The target is a DUF4268 domain-containing protein from Acinetobacter.

Target sequence: MDMLSQFTQWVNKQSAIAKQQGFMIEINIHESYFTQIFLDNDEFIAEITFWKNYNLFHVEILSTCSEEHLYINSGEYDPNIKFSDFFSDFLERLQLKNEYDFN

Starting nanobody, numbered sequentially like the target: QVQLVESGGGLVQPGGSLRLSCVASGFTSRIRQVNWFRQAPGKEREFVAGVYFKLDIPYYADSVKGRFTVSRDDAKNTVYLQMNSLKPEDTGVYYCKREGGPYSSELWGQGTQVTVSS

The predicted pose of the binder on its target:
Amino acid sequence: MDMLSQFTQWVNKQSAIAKQQGFMIEINIHESYFTQIFLDNDEFIAEITFWKNYNLFHVEILSTCSEEHLYINSGEYDPNIKFSDFFSDFLERLQLKNEYDFN
Amino acid sequence: QVQLVESGGGLVQPGGSLRLSCVASGFTSRIRQVNWFRQAPGKEREFVAGVYFKLDIPYYADSVKGRFTVSRDDAKNTVYLQMNSLKPEDTGVYYCKREGGPYSSELWGQGTQVTVSS
Repeated sequence: MDMLSQFTQWVNKQSAIAKQQGFMIEINIHESYFTQIFLDNDEFIAEITFWKNYNLFHVEILSTCSEEHLYINSGEYDPNIKFSDFFSDFLERLQLKNEYDFN
Repeated sequence: QVQLVESGGGLVQPGGSLRLSCVASGFTSRIRQVNWFRQAPGKEREFVAGVYFKLDIPYYADSVKGRFTVSRDDAKNTVYLQMNSLKPEDTGVYYCKREGGPYSSELWGQGTQVTVSS
């Protein structure tokens, strides 16, 4: 299973958690190119996009009210790190639990 | 309120070229990407091509890869679709759509007709 397909599986799990915490979710899948998740609520407008080519990613969080950039990061995904760990800073900034957070 | 206007459609012979424009006007909104779709009579809308703004990465449906090119002019708030080597199966109404996430309303243009016929 390629990394893009693994990312899509992770996104489906993470989206369920985010919905329980009140996020509106939109997932866009272009099988040969990318998987993208939007996560929006009253405070945040957020995105992760993951590209098949070079396992590139982009994460972004804006304030819903001001549209000010609160967090931006892009680069190549490190396949030796689990997605929940790799994107943990993004999730923490959204105050989201991940699949390993049982507090 | 954001408005999208497509233009540049027309009647062209097989093997010909057209360049479509998608001009955005109205309110500033969060822009993630712009996608082109097309719809032939009696068929569902199908994805054609798009561009991801933050990384400036174009992406294409397999049926148009190598023939169509997406580009943009940010100063004019315009995305272009250059269509080369046109075939009769490319006939349809072409729409642009701006993606902005679930808080942004789905936004489509009114469409521009492309007809490829002898």

Every structure and effect described here came from computational prediction, and binding was never measured.

The first mutant, N35Y/I57F/P102I, ranked far below the starting design, which remained the baseline. In CDR2, I57 had rested against the target's W51, while P102 in CDR3 had lain across target residues M24, E26, F38 and D40. N35 in CDR1 had only grazed the target's H30. All three replacements were bulkier and may have crowded the interface, but the mutant could not be placed reliably enough to tell.

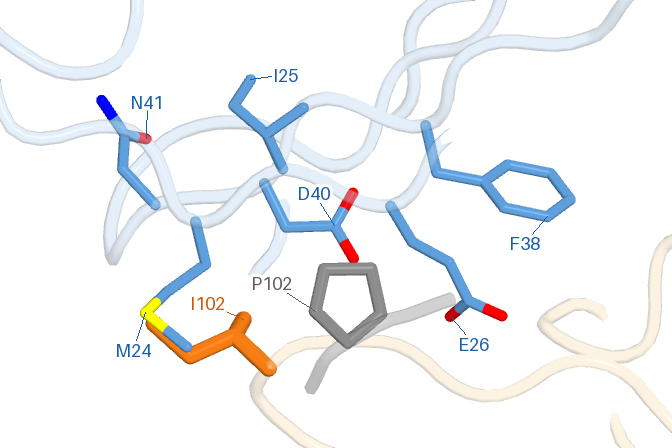
P102→I near target residues M24, E26, F38 and D40, with the old side chain gray, the new one orange and the target's residues blue. In every panel, a dashed line is a polar contact in that particular model; the discussion ignores those that don't recur across predictions.

R32Y/Y52M/Y59W also greatly reduced predicted binding. R32 in CDR1 had formed salt bridges with the target's E47 and E60. In CDR2, Y52 had hydrogen-bonded to target E47 and T49 while leaning on W51 and H58, and Y59 had met the target's aromatic Y33, F34 and W51. The substitutions removed a charge and both tyrosine hydroxyls together, and with no dependable complex their effects could not be separated.

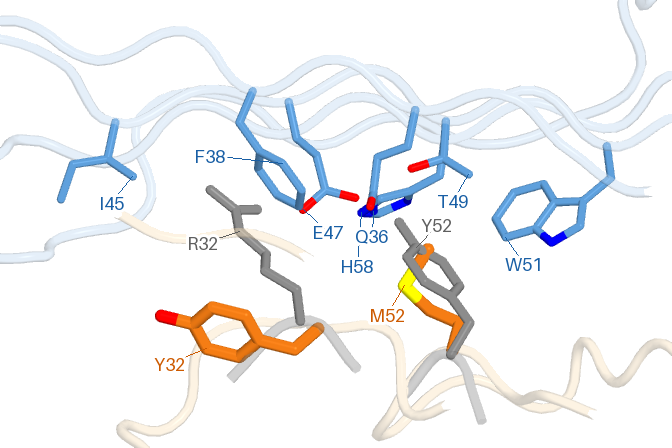
Y52→M and R32→Y beside target residues F38, E47, T49, W51 and H58.

Q33→E/K54→R/P102→R/Y103→P was expected to hurt binding. The binder's E33 kept a hydrogen bond to target Q36, R54 kept the salt bridge to target E60, and R102 paired with target D40. P103, however, gave up the tyrosine's contact with target M24 and its hydrogen bonds to D40 and D42, and the binder's Y52 lost its bond to T49. These losses may have outweighed the new charge pair.

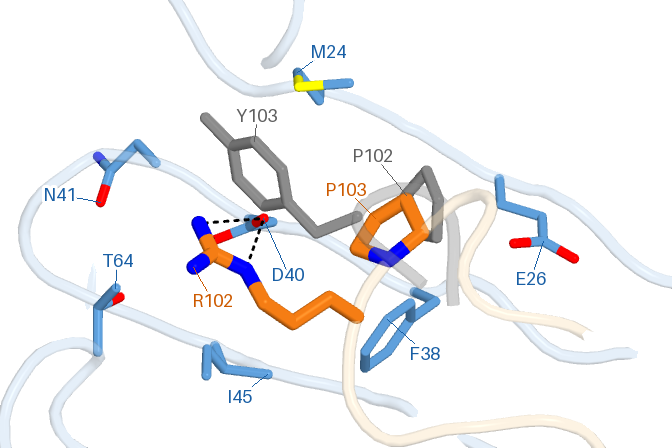
Y103→P and P102→R near target residues M24, E26, F38, D40 and I45, with the old binder overlaid on the new pose.

With R30→W/K54→G/G100→L/G101→S, the design ranked much lower. The binder's R30 had touched target I45, and K54 had lain along target H58 and paired with E60, neither of which glycine could do. Replacing both CDR3 glycines may also have restricted that loop's shape, though the structure was too uncertain to check.

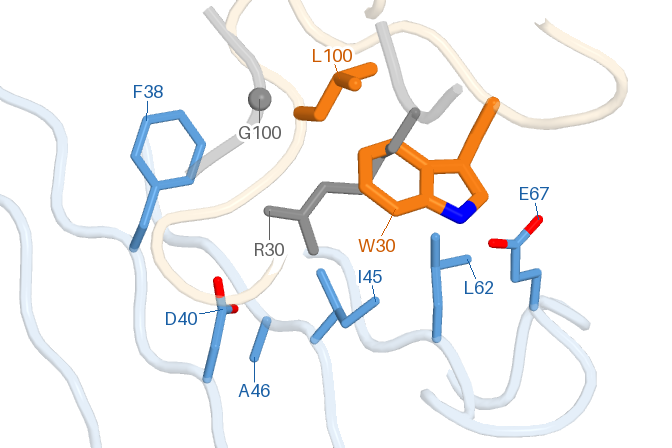
R30→W and G100→L near target residues F38, D40, I45, L62 and E67.

Predicted binding fell sharply for R30→N/R32→K/I57→L/G101→W as well. Lysine preserved the charge that had faced the target's E47 and E60, and leucine preserved the hydrocarbon character beside its W51. The most drastic change put tryptophan in place of a glycine that had skimmed target E26, F38 and D40. No trustworthy arrangement emerged to show which substitution mattered.

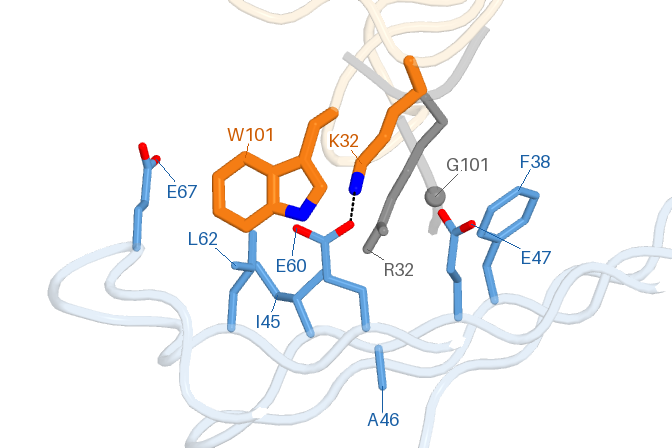
R32→K and G101→W among target residues F38, I45, E47, E60 and L62.

R32→Y/N35→D/L55→Q/P58→Y left predicted binding essentially unchanged, and the baseline was kept. The binder's Y32 lost the arginine's salt bridges and found no stable partner, while D35 and Y58 contributed little contact. Q55 in CDR2, however, gained hydrogen bonds to target W51 and the backbone of F57, and settled against H58. Either these gains offset the losses, or the salt bridges had been worth less than they appeared.

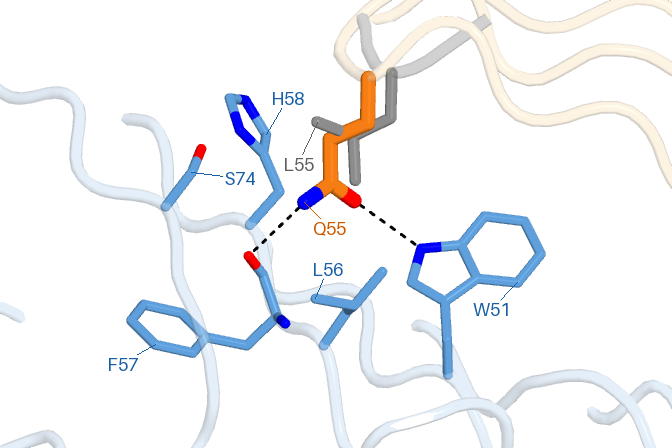
L55→Q beside target residues W51, F57 and H58.

The mutant Y52→V/Y59→E/G101→S ranked lower. Valine still reached the target's W51, but lacked the length and hydroxyl to bond with E47 and T49. E59 gained a hydrogen bond to target N53 while abandoning Y33 and F34, and S101 touched target F38. The nanobody shifted, plausibly because two broad aromatic side chains no longer held CDR2 in place.

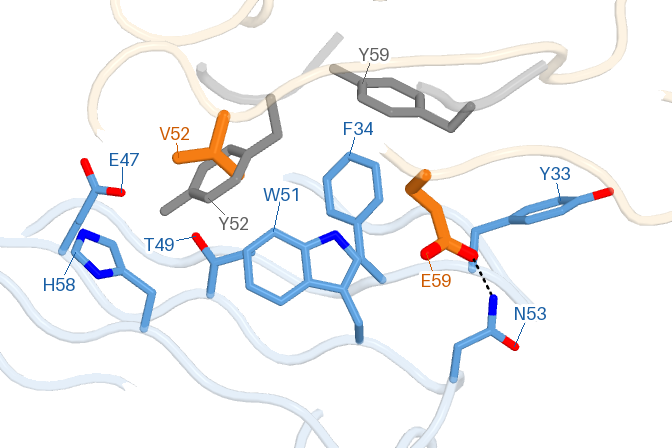
Y52→V and Y59→E facing target residues Y33, F34, E47, T49, W51 and N53.

P58→Y/Y59→L/P102→Y reduced predicted binding. Y58 hardly reached the target, and L59 kept contact with target F34 and W51 but not Y33. Y102 left the proline's patch for target I45, L62 and E67, hydrogen-bonding to the last. The binding position shifted too, and the binder's R32 and Y52 lost packing against F38 and E47, respectively, so the new contacts seemed to come at the expense of existing ones.

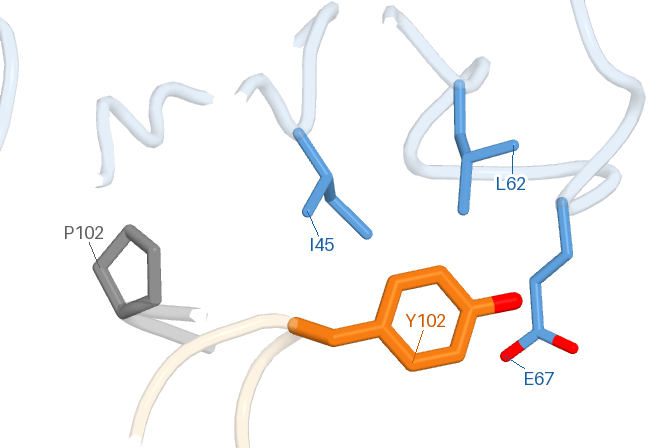
P102→Y near target residues I45, L62 and E67, with the old binder superimposed on the new pose.

The single substitution Y103→I greatly improved predicted binding and became the new baseline. The tyrosine had reached toward target D40, N41 and D42, forming hydrogen bonds with both aspartates. Isoleucine gave those up and nestled against target M24, I25, E26, F38 and D40. The nanobody moved, bringing its L55 against target W51 and its framework K65 against target Y33. A compact, branched hydrocarbon probably suited the strand surface around M24 and F38 better, enough to outweigh the lost hydrogen bonds.

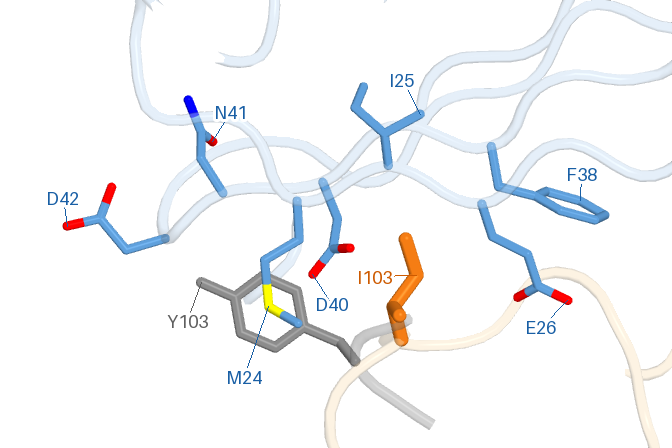
Y103→I among target residues M24, I25, E26, F38, D40 and D42.

On this baseline, I57→P alone ranked far lower. Isoleucine had covered part of the target's W51, whereas proline only brushed target Y33, and the binder's K65 lost its contact with that tyrosine. Losing the packing against the tryptophan probably contributed, and proline's rigid backbone may also have distorted CDR2.

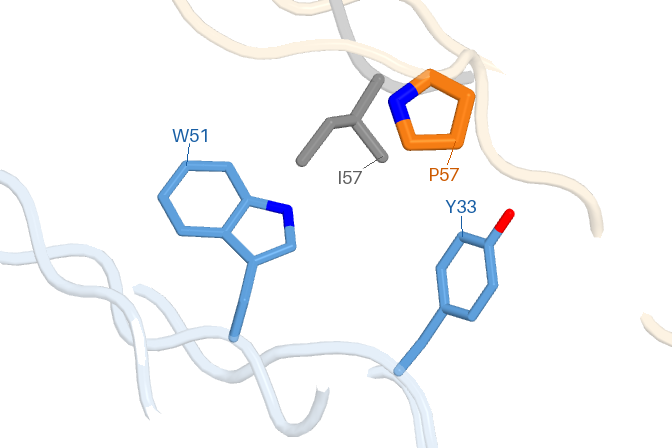
I57→P next to target residues Y33 and W51.

L55→F/Y59→F/S104→Q was expected to hurt considerably. F55 retained target W51 and added S74, while Q104 in CDR3 touched target M24 just as serine had. The clearest loss was at binder position 59, where tyrosine had spanned target H30, Y33, F34 and W51 and phenylalanine held only Y33 and F34. That suggested a role for the hydroxyl, although the substitution was not tested alone.

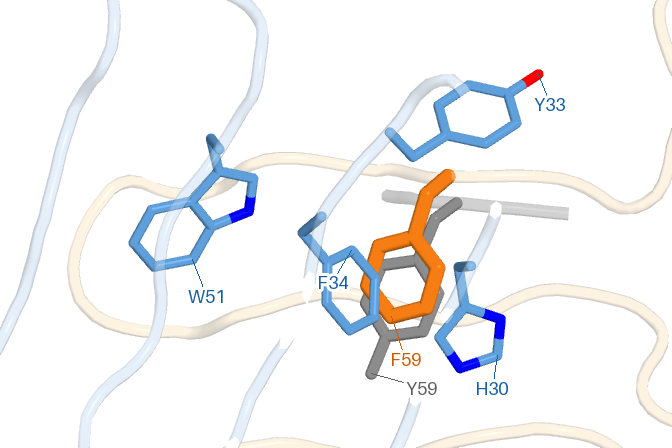
Y59→F beside target residues H30, Y33, F34 and W51.

A large drop in predicted binding also followed Y52→M/Y59→F/G100→L. Methionine could not reproduce Y52's ring or its hydrogen bond to target E47, and position 59 again lost its hydroxyl. Leucine added bulk where glycine had just skirted target F38 and I45. The modelled complex was too unreliable to reveal any new contacts.

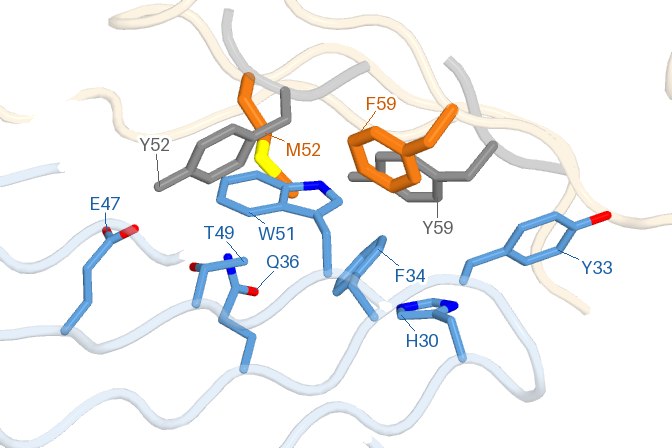
Y52→M and Y59→F near target residues Y33, F34, E47, T49 and W51.

K54→R/G101→M/P102→R improved predicted binding, and all three substitutions were carried forward. R54 stayed against target H58 and formed a salt bridge with E60, which the binder's R32 relinquished. R102 kept the proline's contact with target I45 and added a salt bridge to D40, while M101 lightly touched I45, E60 and L62. Long, positive side chains plausibly suited this acidic surface. Both arginines had appeared in an earlier, lower-ranked mutant, so any benefit apparently depended on context, such as having isoleucine rather than proline at 103.

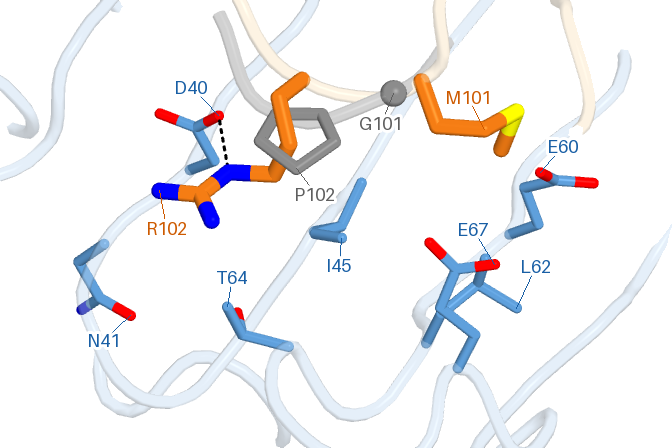
P102→R and G101→M near target residues D40, I45, E60 and L62.

Against the updated baseline, R30→H/Y52→P/R102→E ranked much lower. R30 had been only marginally engaged with the target. Proline, however, removed the ring that had lain on target E47, T49 and W51, and E102 put a negative charge where arginine had paired with target D40. Either could have been costly, but no credible docking was obtained to distinguish them.

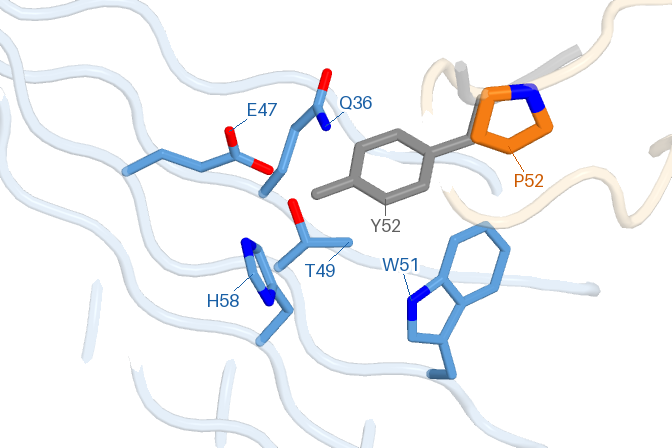
Y52→P near target residues E47, T49, W51 and H58, with the mutant laid onto the earlier design's pose.

R30→S/R32→T/D56→S/E99→V ranked higher and became the baseline. S30 hydrogen-bonded to the target's E67, as did its CDR1 neighbors T28 and S29. T32 kept contact with target F38 despite losing the salt bridge to E47, and S56 made no lasting contact. In CDR3, V99 replaced a glutamate that had sat near the like-charged target E26, and it leaned on F38. Relief of that repulsion and a closer approach by CDR1 could both have helped.

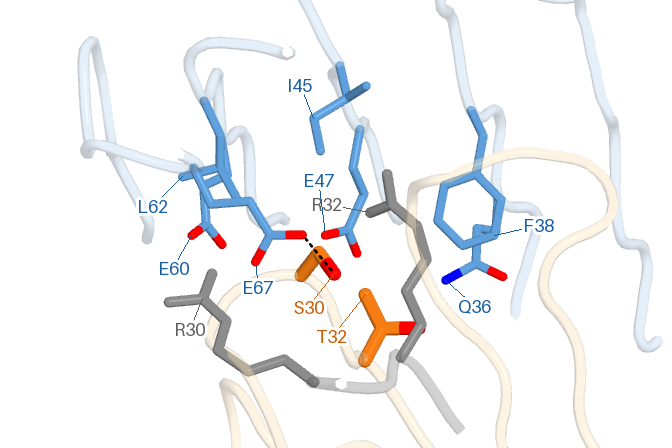
R32→T and R30→S near target residues F38, E47 and E67.

Y52→S/R102→Q/I103→V greatly reduced predicted binding. Serine kept a hydroxyl but lacked the reach that had let Y52 bond to target E47 and T49. Glutamine removed the charge of R102, which by then paired with target E67 and bonded to the backbone of T64. Valine shortened the side chain lying on target M24 and F38. The mutant had no well-defined placement, so the cause remained unresolved.

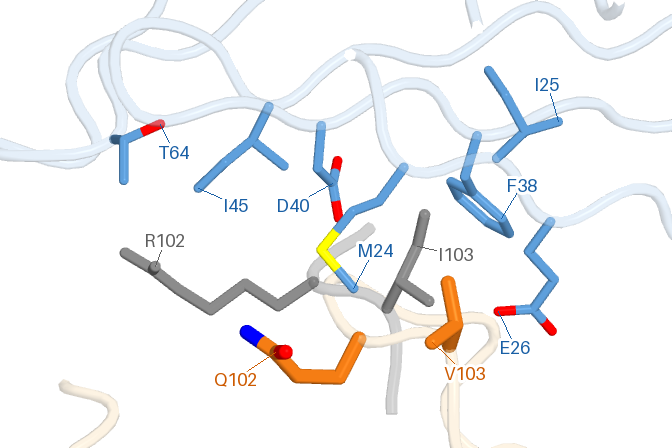
R102→Q and I103→V near target residues M24, F38, D40, I45 and T64.

The best design therefore carried R30→S/R32→T/K54→R/D56→S/E99→V/G101→M/P102→R/Y103→I. It ranked far above the start and had a confidently predicted interface.

Final sequence: QVQLVESGGGLVQPGGSLRLSCVASGFTSSITQVNWFRQAPGKEREFVAGVYFRLSIPYYADSVKGRFTVSRDDAKNTVYLQMNSLKPEDTGVYYCKRVGMRISSELWGQGTQVTVSS

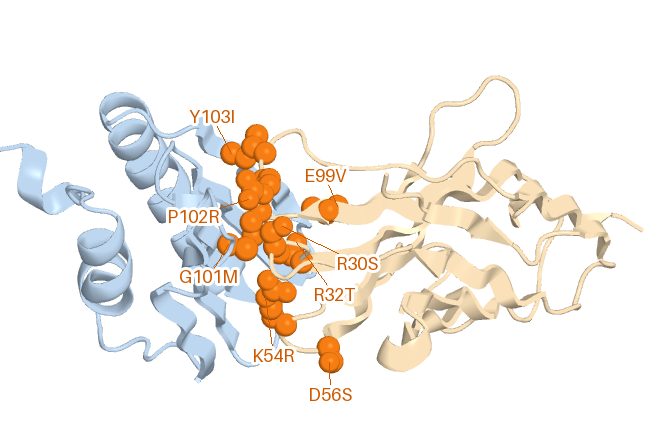
The whole final complex, with the target pale blue, the binder pale orange and the side chains that differ from the start shown as orange spheres.

Overall, the predictions favored hydrophobic coverage of the target's strands, with polar partners for nearby acidic residues. The firmest preference was isoleucine at binder position 103, against target M24, I25 and F38. Beside it, V99 and T32 met F38, and M101 ended up spanning F38, I45 and L62, though none of these three was tested alone. Around the target's W51, the predictions favored keeping I57 and the tyrosines at 52 and 59, with Y52 bonding to target E47 and T49 and Y59 covering H30, Y33 and F34. The target's E60 was served by arginine at 54, and its E67 by arginine at 102 and small hydroxyl-bearing residues at 28 to 30.

The clearest thing to avoid was proline at binder position 57. Every mutant replacing Y52 or Y59 also ranked lower, always alongside other substitutions, and with similar caution the predictions argued against leucine at 100 and acidic residues at 99 or 102, near the target's own negative charges.